A tyrosine stood out on the helical face of this target, a DUF4326 domain-containing protein, where it met side chains from two helices of a 78-residue minibinder. Every structure here was computed, and every verdict on binding is a prediction drawn from a modelled interface, not a measurement.

Target: MAVLNKHHHGGQIPQGAVNIMRGTLFGNPFVIGRDGDRTEVVEKYRQYLWKRIREDYTFMNAVYKLHGRDLCCCCAPAACHGHVLERAAAWLELRSRPAEENQSDAPAGR

Starting binder: SNSSERLKKKKKAIKKFGKAMKEQGVTGDEARRFLTIMFDFAKEDAEDSEELKEVLKEMRKVNPEAADEIAKRFEKLL

This is the structural model for those sequences.
Amino acid sequence: MAVLNKHHHGGQIPQGAVNIMRGTLFGNPFVIGRDGDRTEVVEKYRQYLWKRIREDYTFMNAVYKLHGRDLCCCCAPAACHGHVLERAAAWLELRSRPAEENQSDAPAGR
Amino acid sequence: SNSSERLKKKKKAIKKFGKAMKEQGVTGDEARRFLTIMFDFAKEDAEDSEELKEVLKEMRKVNPEAADEIAKRFEKLL
Repeated sequence: MAVLNKHHHGGQIPQGAVNIMRGTLFGNPFVIGRDGDRTEVVEKYRQYLWKRIREDYTFMNAVYKLHGRDLCCCCAPAACHGHVLERAAAWLELRSRPAEENQSDAPAGR
Repeated sequence: SNSSERLKKKKKAIKKFGKAMKEQGVTGDEARRFLTIMFDFAKEDAEDSEELKEVLKEMRKVNPEAADEIAKRFEKLL
């Protein structure tokens, strides 16, 4: 699972990757400059994302299904909301496992 | 109090998730996975074991087998 930049793939979303840019379900509604610097905007997205996950089953399930998928944005490898989504998907998958499976996986941060 | 309001929100979220899963035909292992995630959310800011027991009561209304597995997995907290 990786966060890809479409500008590194000929301006196209690679086959099999999920579009996470503005205008999609996973887009970041916060704008650098208007809503803070890059770090602040990414943190605002994290809080927004986890609030939606807690409150909306359909959205939580959509994020859960991102696990193992490449995510395509326009700003990686610079810090972006794609890294937040990657961590969230991994966390949801890890925490959904039966108890005996947890000891074999690396923990995911939120 | 803040704790009473948090518990109400947790129960509401569980009821809402349960209704959505039922409407979409989500059962068995998938339902267990999502309820386990909901319990993980509930335990992050739980004040005591009684709050978590109340959360499990609500989860049993959705899927009793999943609630029993969660209770066993997290028995140290209960």

Each candidate made one substitution in the incumbent, the best binder up to that point.

## Candidate 1: position 53

Lysine 53, on the binder's third helix and without lasting target contact, was changed to arginine. The modelled complex seemed about as tightly bound, so the incumbent stayed. Arginine kept the charge and likewise stayed clear of the target.

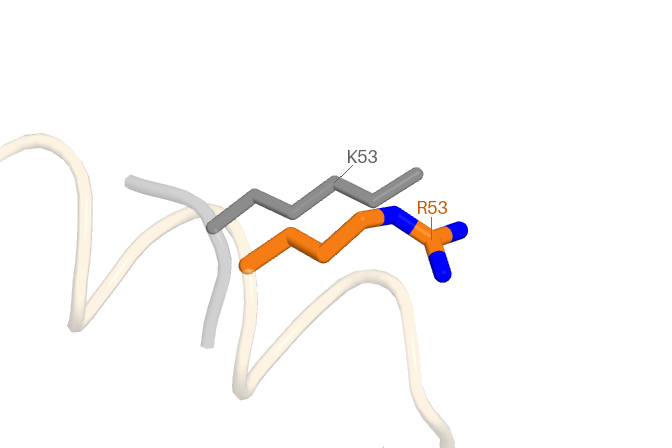
Lysine 53 (gray) to arginine (orange), with no target residue (blue in these close-ups) near enough to draw. Here and below, any dashes link polar atoms that lie close in one sampled model; the text follows the consensus of the predictions, so the two can differ.

## Candidate 2: position 41

Phenylalanine 41, on the second helix, lay against the target's Trp50, Ile53, Arg54 and Trp91 and was changed to glycine. The predicted interaction was greatly weakened, and the variant was dropped. It could not be placed reliably. Glycine probably left this largely hydrophobic pocket empty and may have loosened the helix.

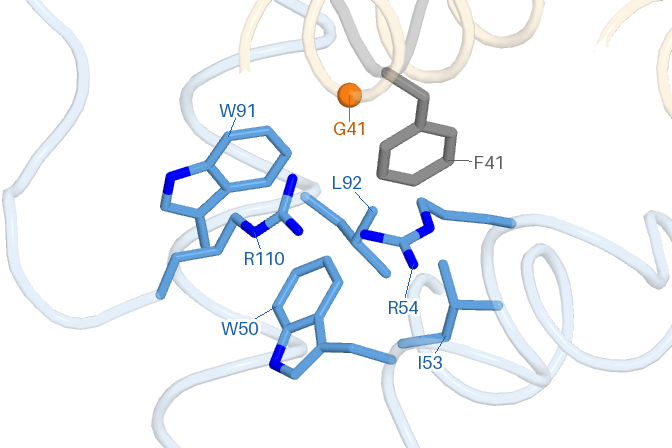
Phenylalanine 41 to glycine, beside the target's Trp50, Ile53, Arg54 and Trp91.

## Candidate 3: position 17

Phenylalanine 17, on the first helix, rested on the target's Arg54, Asp56, Tyr57 and Met60 and became lysine. Predicted binding fell, and the incumbent remained. No dependable pose emerged. A flexible, charged chain was presumably a poor replacement for a ring against tyrosine and methionine.

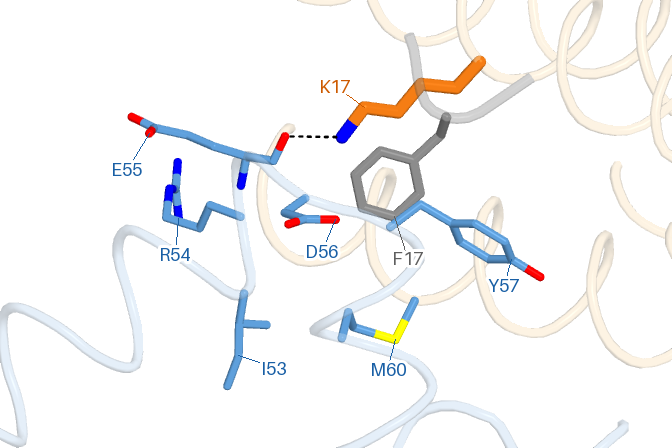
Phenylalanine 17 to lysine, near the target's Arg54, Asp56, Tyr57 and Met60.

## Candidate 4: position 41

Phenylalanine 41, in the pocket between the target's Trp50 and Trp91, was changed to methionine. The swap left a weaker predicted binder and was not kept. The pose was uncertain, but the result suggested that hydrophobicity alone was insufficient here.

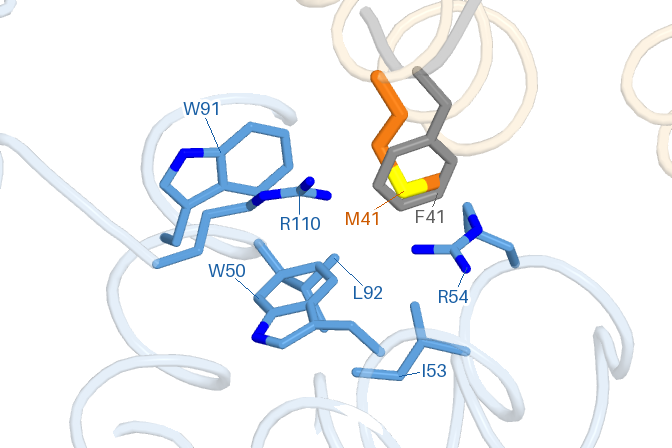
Phenylalanine 41 to methionine, among the target's Trp50, Ile53, Arg54 and Trp91.

## Candidate 5: position 40

Aspartate 40, on the second helix, touched the target's Trp91 and formed a salt bridge with its Arg95. Changing it to glutamate was expected to improve binding, and this became the incumbent. Glutamate kept the same partners, while the binder's Phe41 now also met the target's Arg110. Its longer reach and greater helix preference may have helped.

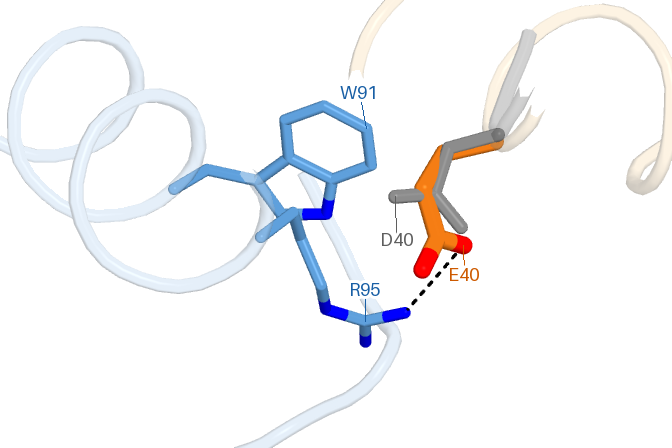
Aspartate 40 to glutamate, with the target's Trp91 and Arg95.

## Candidate 6: position 41

Phenylalanine 41, touching the target's Trp50, Ile53, Arg54, Trp91 and Arg110, became isoleucine. The variant lost predicted affinity and was set aside. Isoleucine held only Arg54 and Trp91, and the binder's Gln24 lost its hydrogen bond to the target's Thr58. Branching next to the backbone probably kept it from reaching across the pocket.

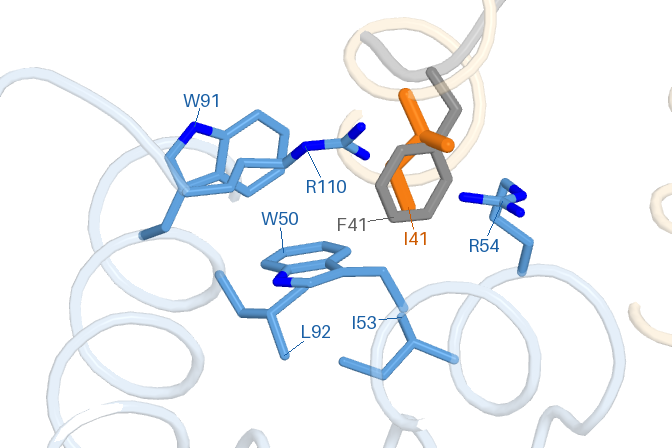
Phenylalanine 41 to isoleucine, with the target's Trp50, Ile53, Arg54 and Trp91.

## Candidate 7: position 20

Alanine 20, on the first helix against the target's Tyr57, was changed to valine. The modelled complex seemed about as tight, and alanine stayed. Valine still met Tyr57, but the binder's Gln24 let go of the target's Tyr57 and Thr58, perhaps offsetting any benefit of the added bulk.

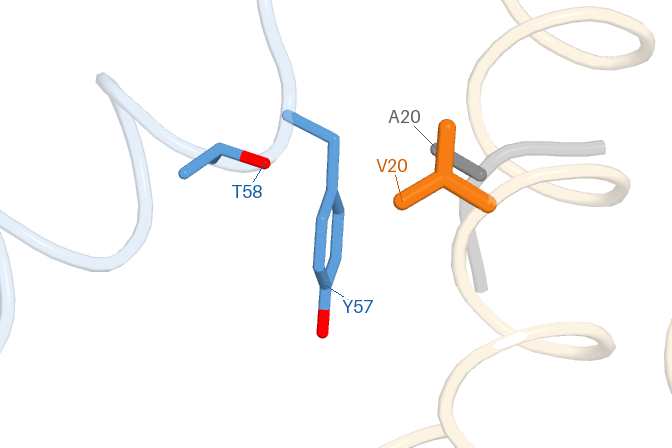
Alanine 20 to valine, near the target's Tyr57 and Thr58.

## Candidate 8: position 40

Glutamate 40, lying on the target's Trp91 and paired with its Arg95, became lysine. The predicted interaction was severely weakened, so glutamate was retained. No trustworthy pose was found. The charge reversal most likely turned attraction to Arg95 into repulsion.

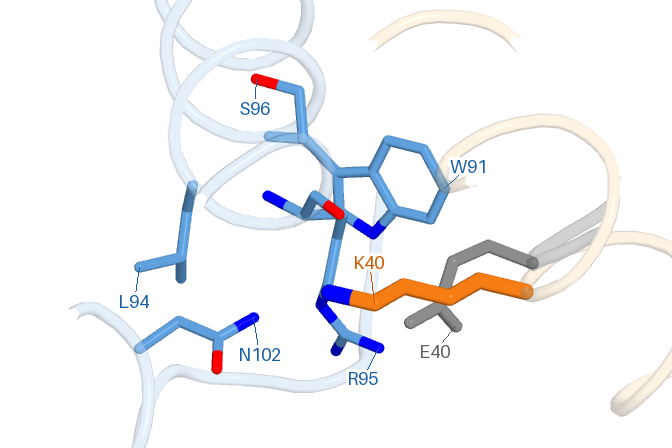
Glutamate 40 to lysine, laid onto the earlier design's pose, near the target's Trp91 and Arg95.

## Candidate 9: position 33

Arginine 33, on the second helix, hydrogen-bonded to the target's Tyr64 and touched its Ser96. With leucine in its place, predicted binding fell, and the incumbent held. Leucine met the target's Met60, Tyr64, Arg95 and Ser96, and contacts elsewhere rearranged, including a new salt bridge from the binder's Lys72 to the target's Glu100. These gains apparently did not replace arginine's polar contact.

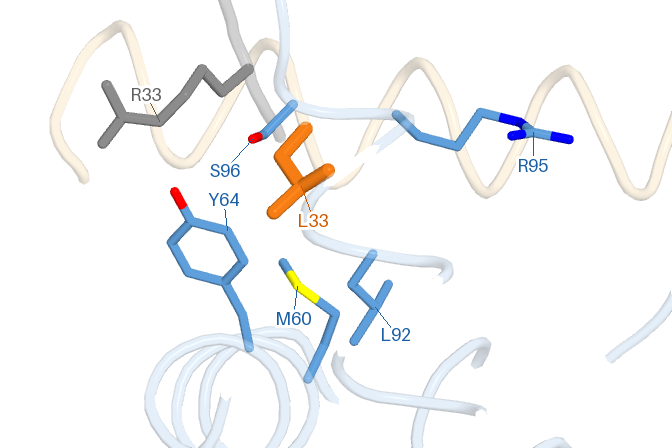
Arginine 33 to leucine, with the target's Met60, Tyr64, Arg95 and Ser96.

## Candidate 10: position 33

Arginine 33, the partner of the target's Tyr64 and Ser96, was next changed to histidine. This left a far weaker predicted binder, which was discarded. Histidine touched only Ser96. Like leucine, it made no hydrogen bond to Tyr64, suggesting that the position needed length as well as polarity.

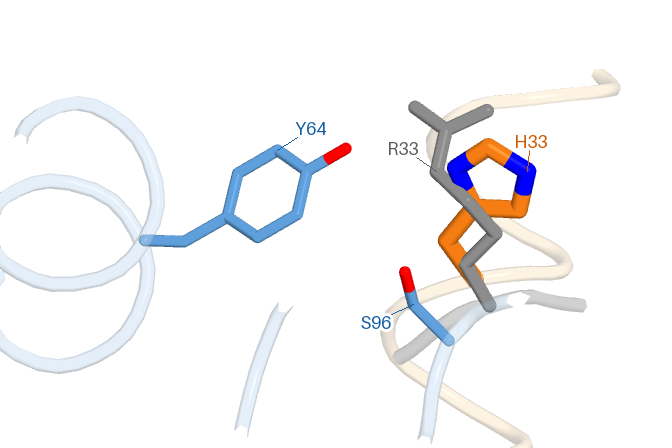
Arginine 33 to histidine, with the target's Tyr64 and Ser96.

## Candidate 11: position 41

Phenylalanine 41, still between the target's Trp50 and Trp91, was changed to leucine. This was expected to improve binding, and it became the incumbent, with Glu40 carried along. Leucine lay against the target's Trp50, Arg54 and Trp91, and its backbone hydrogen-bonded to Arg54. Shape seemed decisive: leucine branches farther from the backbone than isoleucine, is less flexible than methionine and is more compact than phenylalanine.

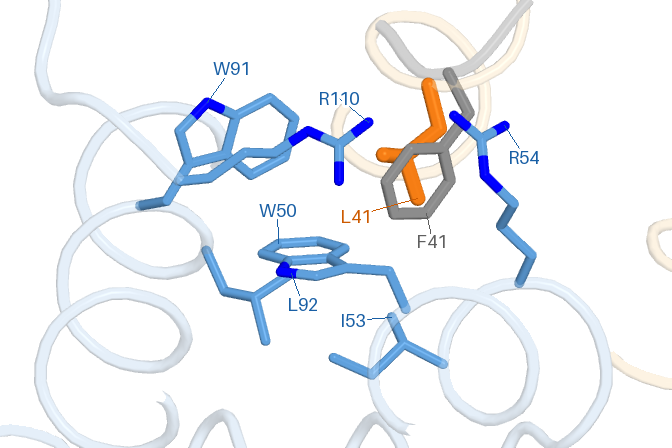
Phenylalanine 41 to leucine, among the target's Trp50, Ile53, Arg54 and Trp91.

## Candidate 12: position 34

Phenylalanine 34, on the second helix, covered the target's Tyr57, Met60, Asn61 and Tyr64 and became alanine. The variant gained predicted affinity and took over as incumbent. Alanine only grazed Met60 and Asn61, but the binder shifted. Its Ala13 and Ile14 reached the target's Tyr57, while its Phe17 left the target's Arg54, Glu55 and Asp56 and gained Thr58. Removing the ring may have let the helices settle more favorably.

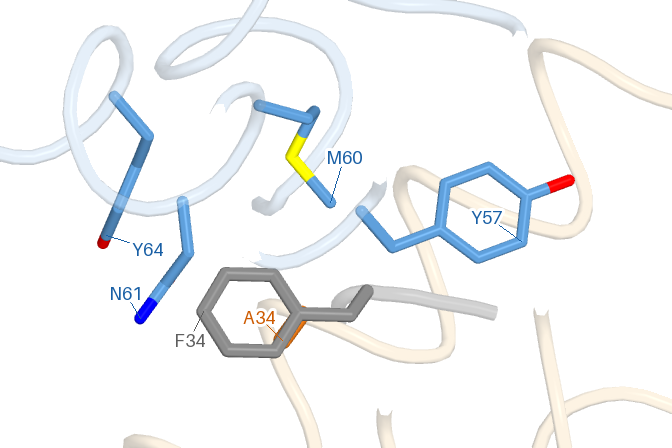
Phenylalanine 34 to alanine, with the target's Tyr57, Met60, Asn61 and Tyr64.

## Candidate 13: position 69

Glutamate 69, on the fourth helix and without a stable target partner, was changed to alanine. The modelled complex seemed about as tightly bound, and the incumbent stood. Alanine found no partner either, so this charge appeared to matter little.

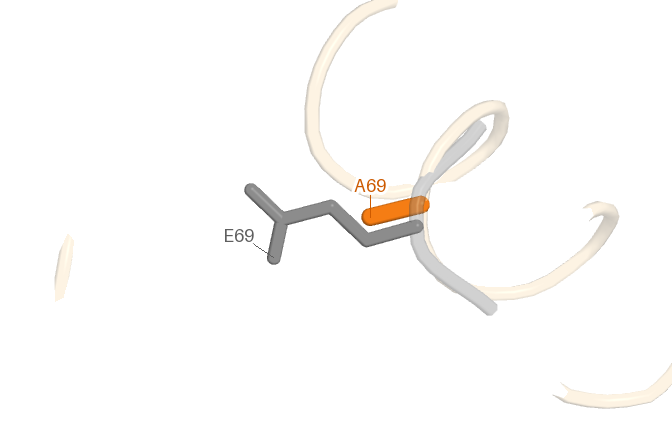
Glutamate 69 to alanine, with no target residue close enough to show.

## Candidate 14: position 53

The binder's lysine 53, still off the interface, was again changed to arginine. The predicted interaction was essentially preserved, and lysine stayed. Even in the shifted pose, arginine did not engage the target.

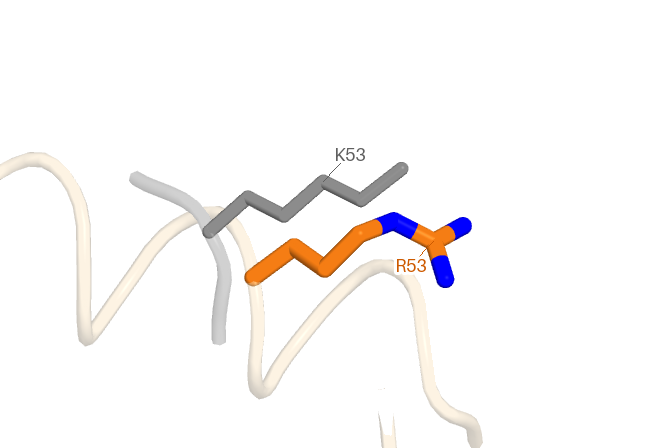
Lysine 53 to arginine, with no target residue within drawing range.

## Candidate 15: position 70

Isoleucine 70, on the fourth helix, had no persistent target contact and became valine. Predicted binding stayed roughly level, leaving the incumbent in place. Valine had none either, and the binder seemed to tolerate the smaller side chain.

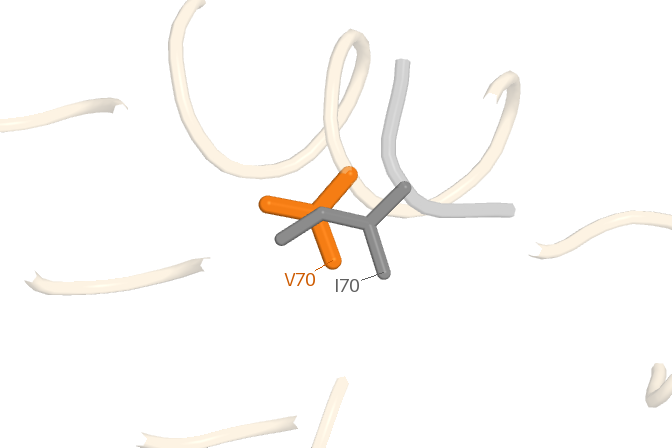
Isoleucine 70 to valine, with no target residue near enough to appear.

## Candidate 16: position 44

Glutamate 44, on the second helix, formed salt bridges with the target's Arg54 and Arg110 and touched its Trp91. Swapping in methionine left a weaker predicted binder, so glutamate stayed. Methionine met the target's Trp91 and Gly109, but neutral packing probably could not compensate for the lost charge pairing.

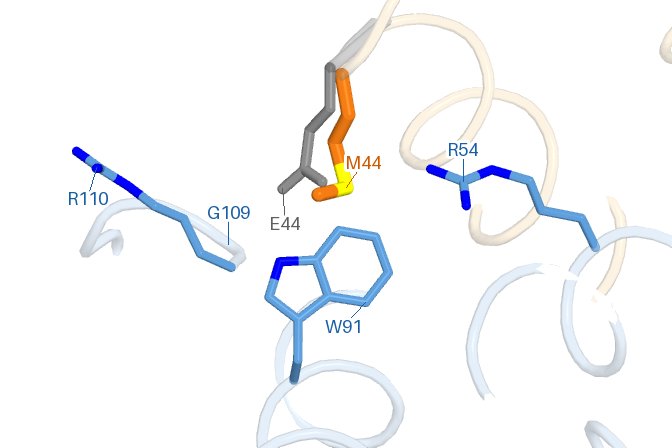
Glutamate 44 to methionine, with the old binder laid onto the new pose, near the target's Arg54, Trp91, Gly109 and Arg110.

## Candidate 17: position 10

Lysine 10, on the first helix, had no lasting hold on the target and was changed to arginine. This was expected to leave binding about as it was, and it was not adopted. Arginine lay against the target's Tyr57 and hydrogen-bonded to it, though these contacts do not explain why nothing was gained.

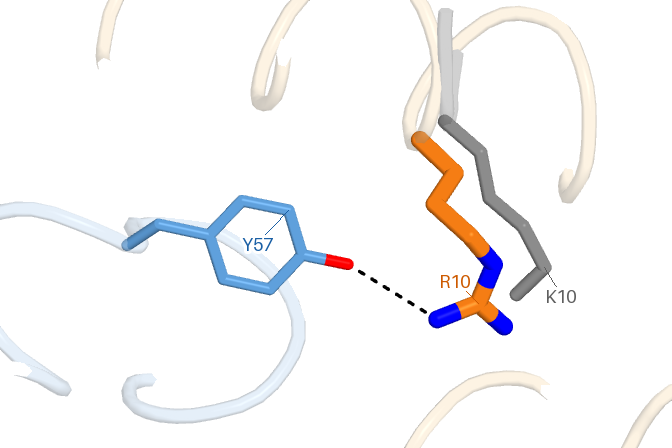
Lysine 10 to arginine, beside the target's Tyr57.

## The resulting binder

The best design was candidate 12, combining aspartate 40 to glutamate, phenylalanine 41 to leucine and phenylalanine 34 to alanine. It was predicted to bind far better than the start, with a confidently modelled interface.

Final binder: SNSSERLKKKKKAIKKFGKAMKEQGVTGDEARRALTIMFELAKEDAEDSEELKEVLKEMRKVNPEAADEIAKRFEKLL

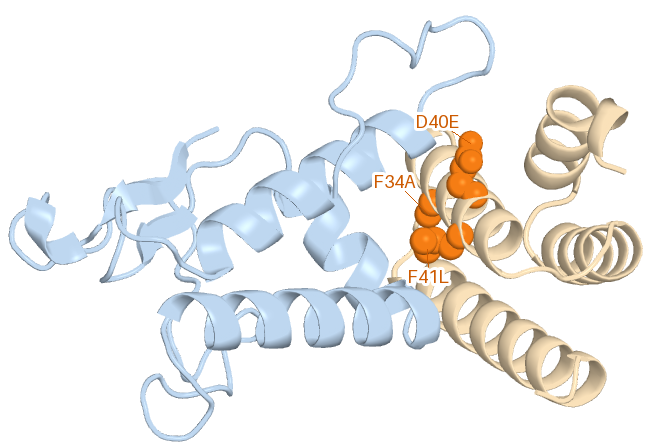
The whole final complex, with the target pale blue, the binder pale orange and the side chains that differ from the start as orange spheres.

## What the target wanted

The predictions favored a second helix pairing hydrophobic side chains with well-placed charges. The binder's Leu41 fitted among the target's Trp50, Ile53 and Trp91, while its Ile37 covered the target's Met60, Tyr64, Leu92 and Ser96. Acids were favored at binder position 40, against the target's Arg95, and at 44, bridging its Arg54 and Arg110. Position 33 did best with arginine, which in the final model hydrogen-bonded to the target's Ser96, and position 34 did better with small alanine than with a ring.

The target's Tyr57 drew nonpolar side chains, with the binder's Ala13, Ile14, Phe17 and Met38 around it. The binder's Glu30 also paired with the target's Lys65, and its Arg73 hydrogen-bonded to the backbone of the target's Arg97, though neither was varied.

The predictions argued against lysine at binder positions 17 or 40, removing the charge at 44, leucine or histidine at 33, and glycine, methionine or isoleucine at 41. Substitutions away from the interface made little predicted difference, and extra contacts alone did not ensure a gain.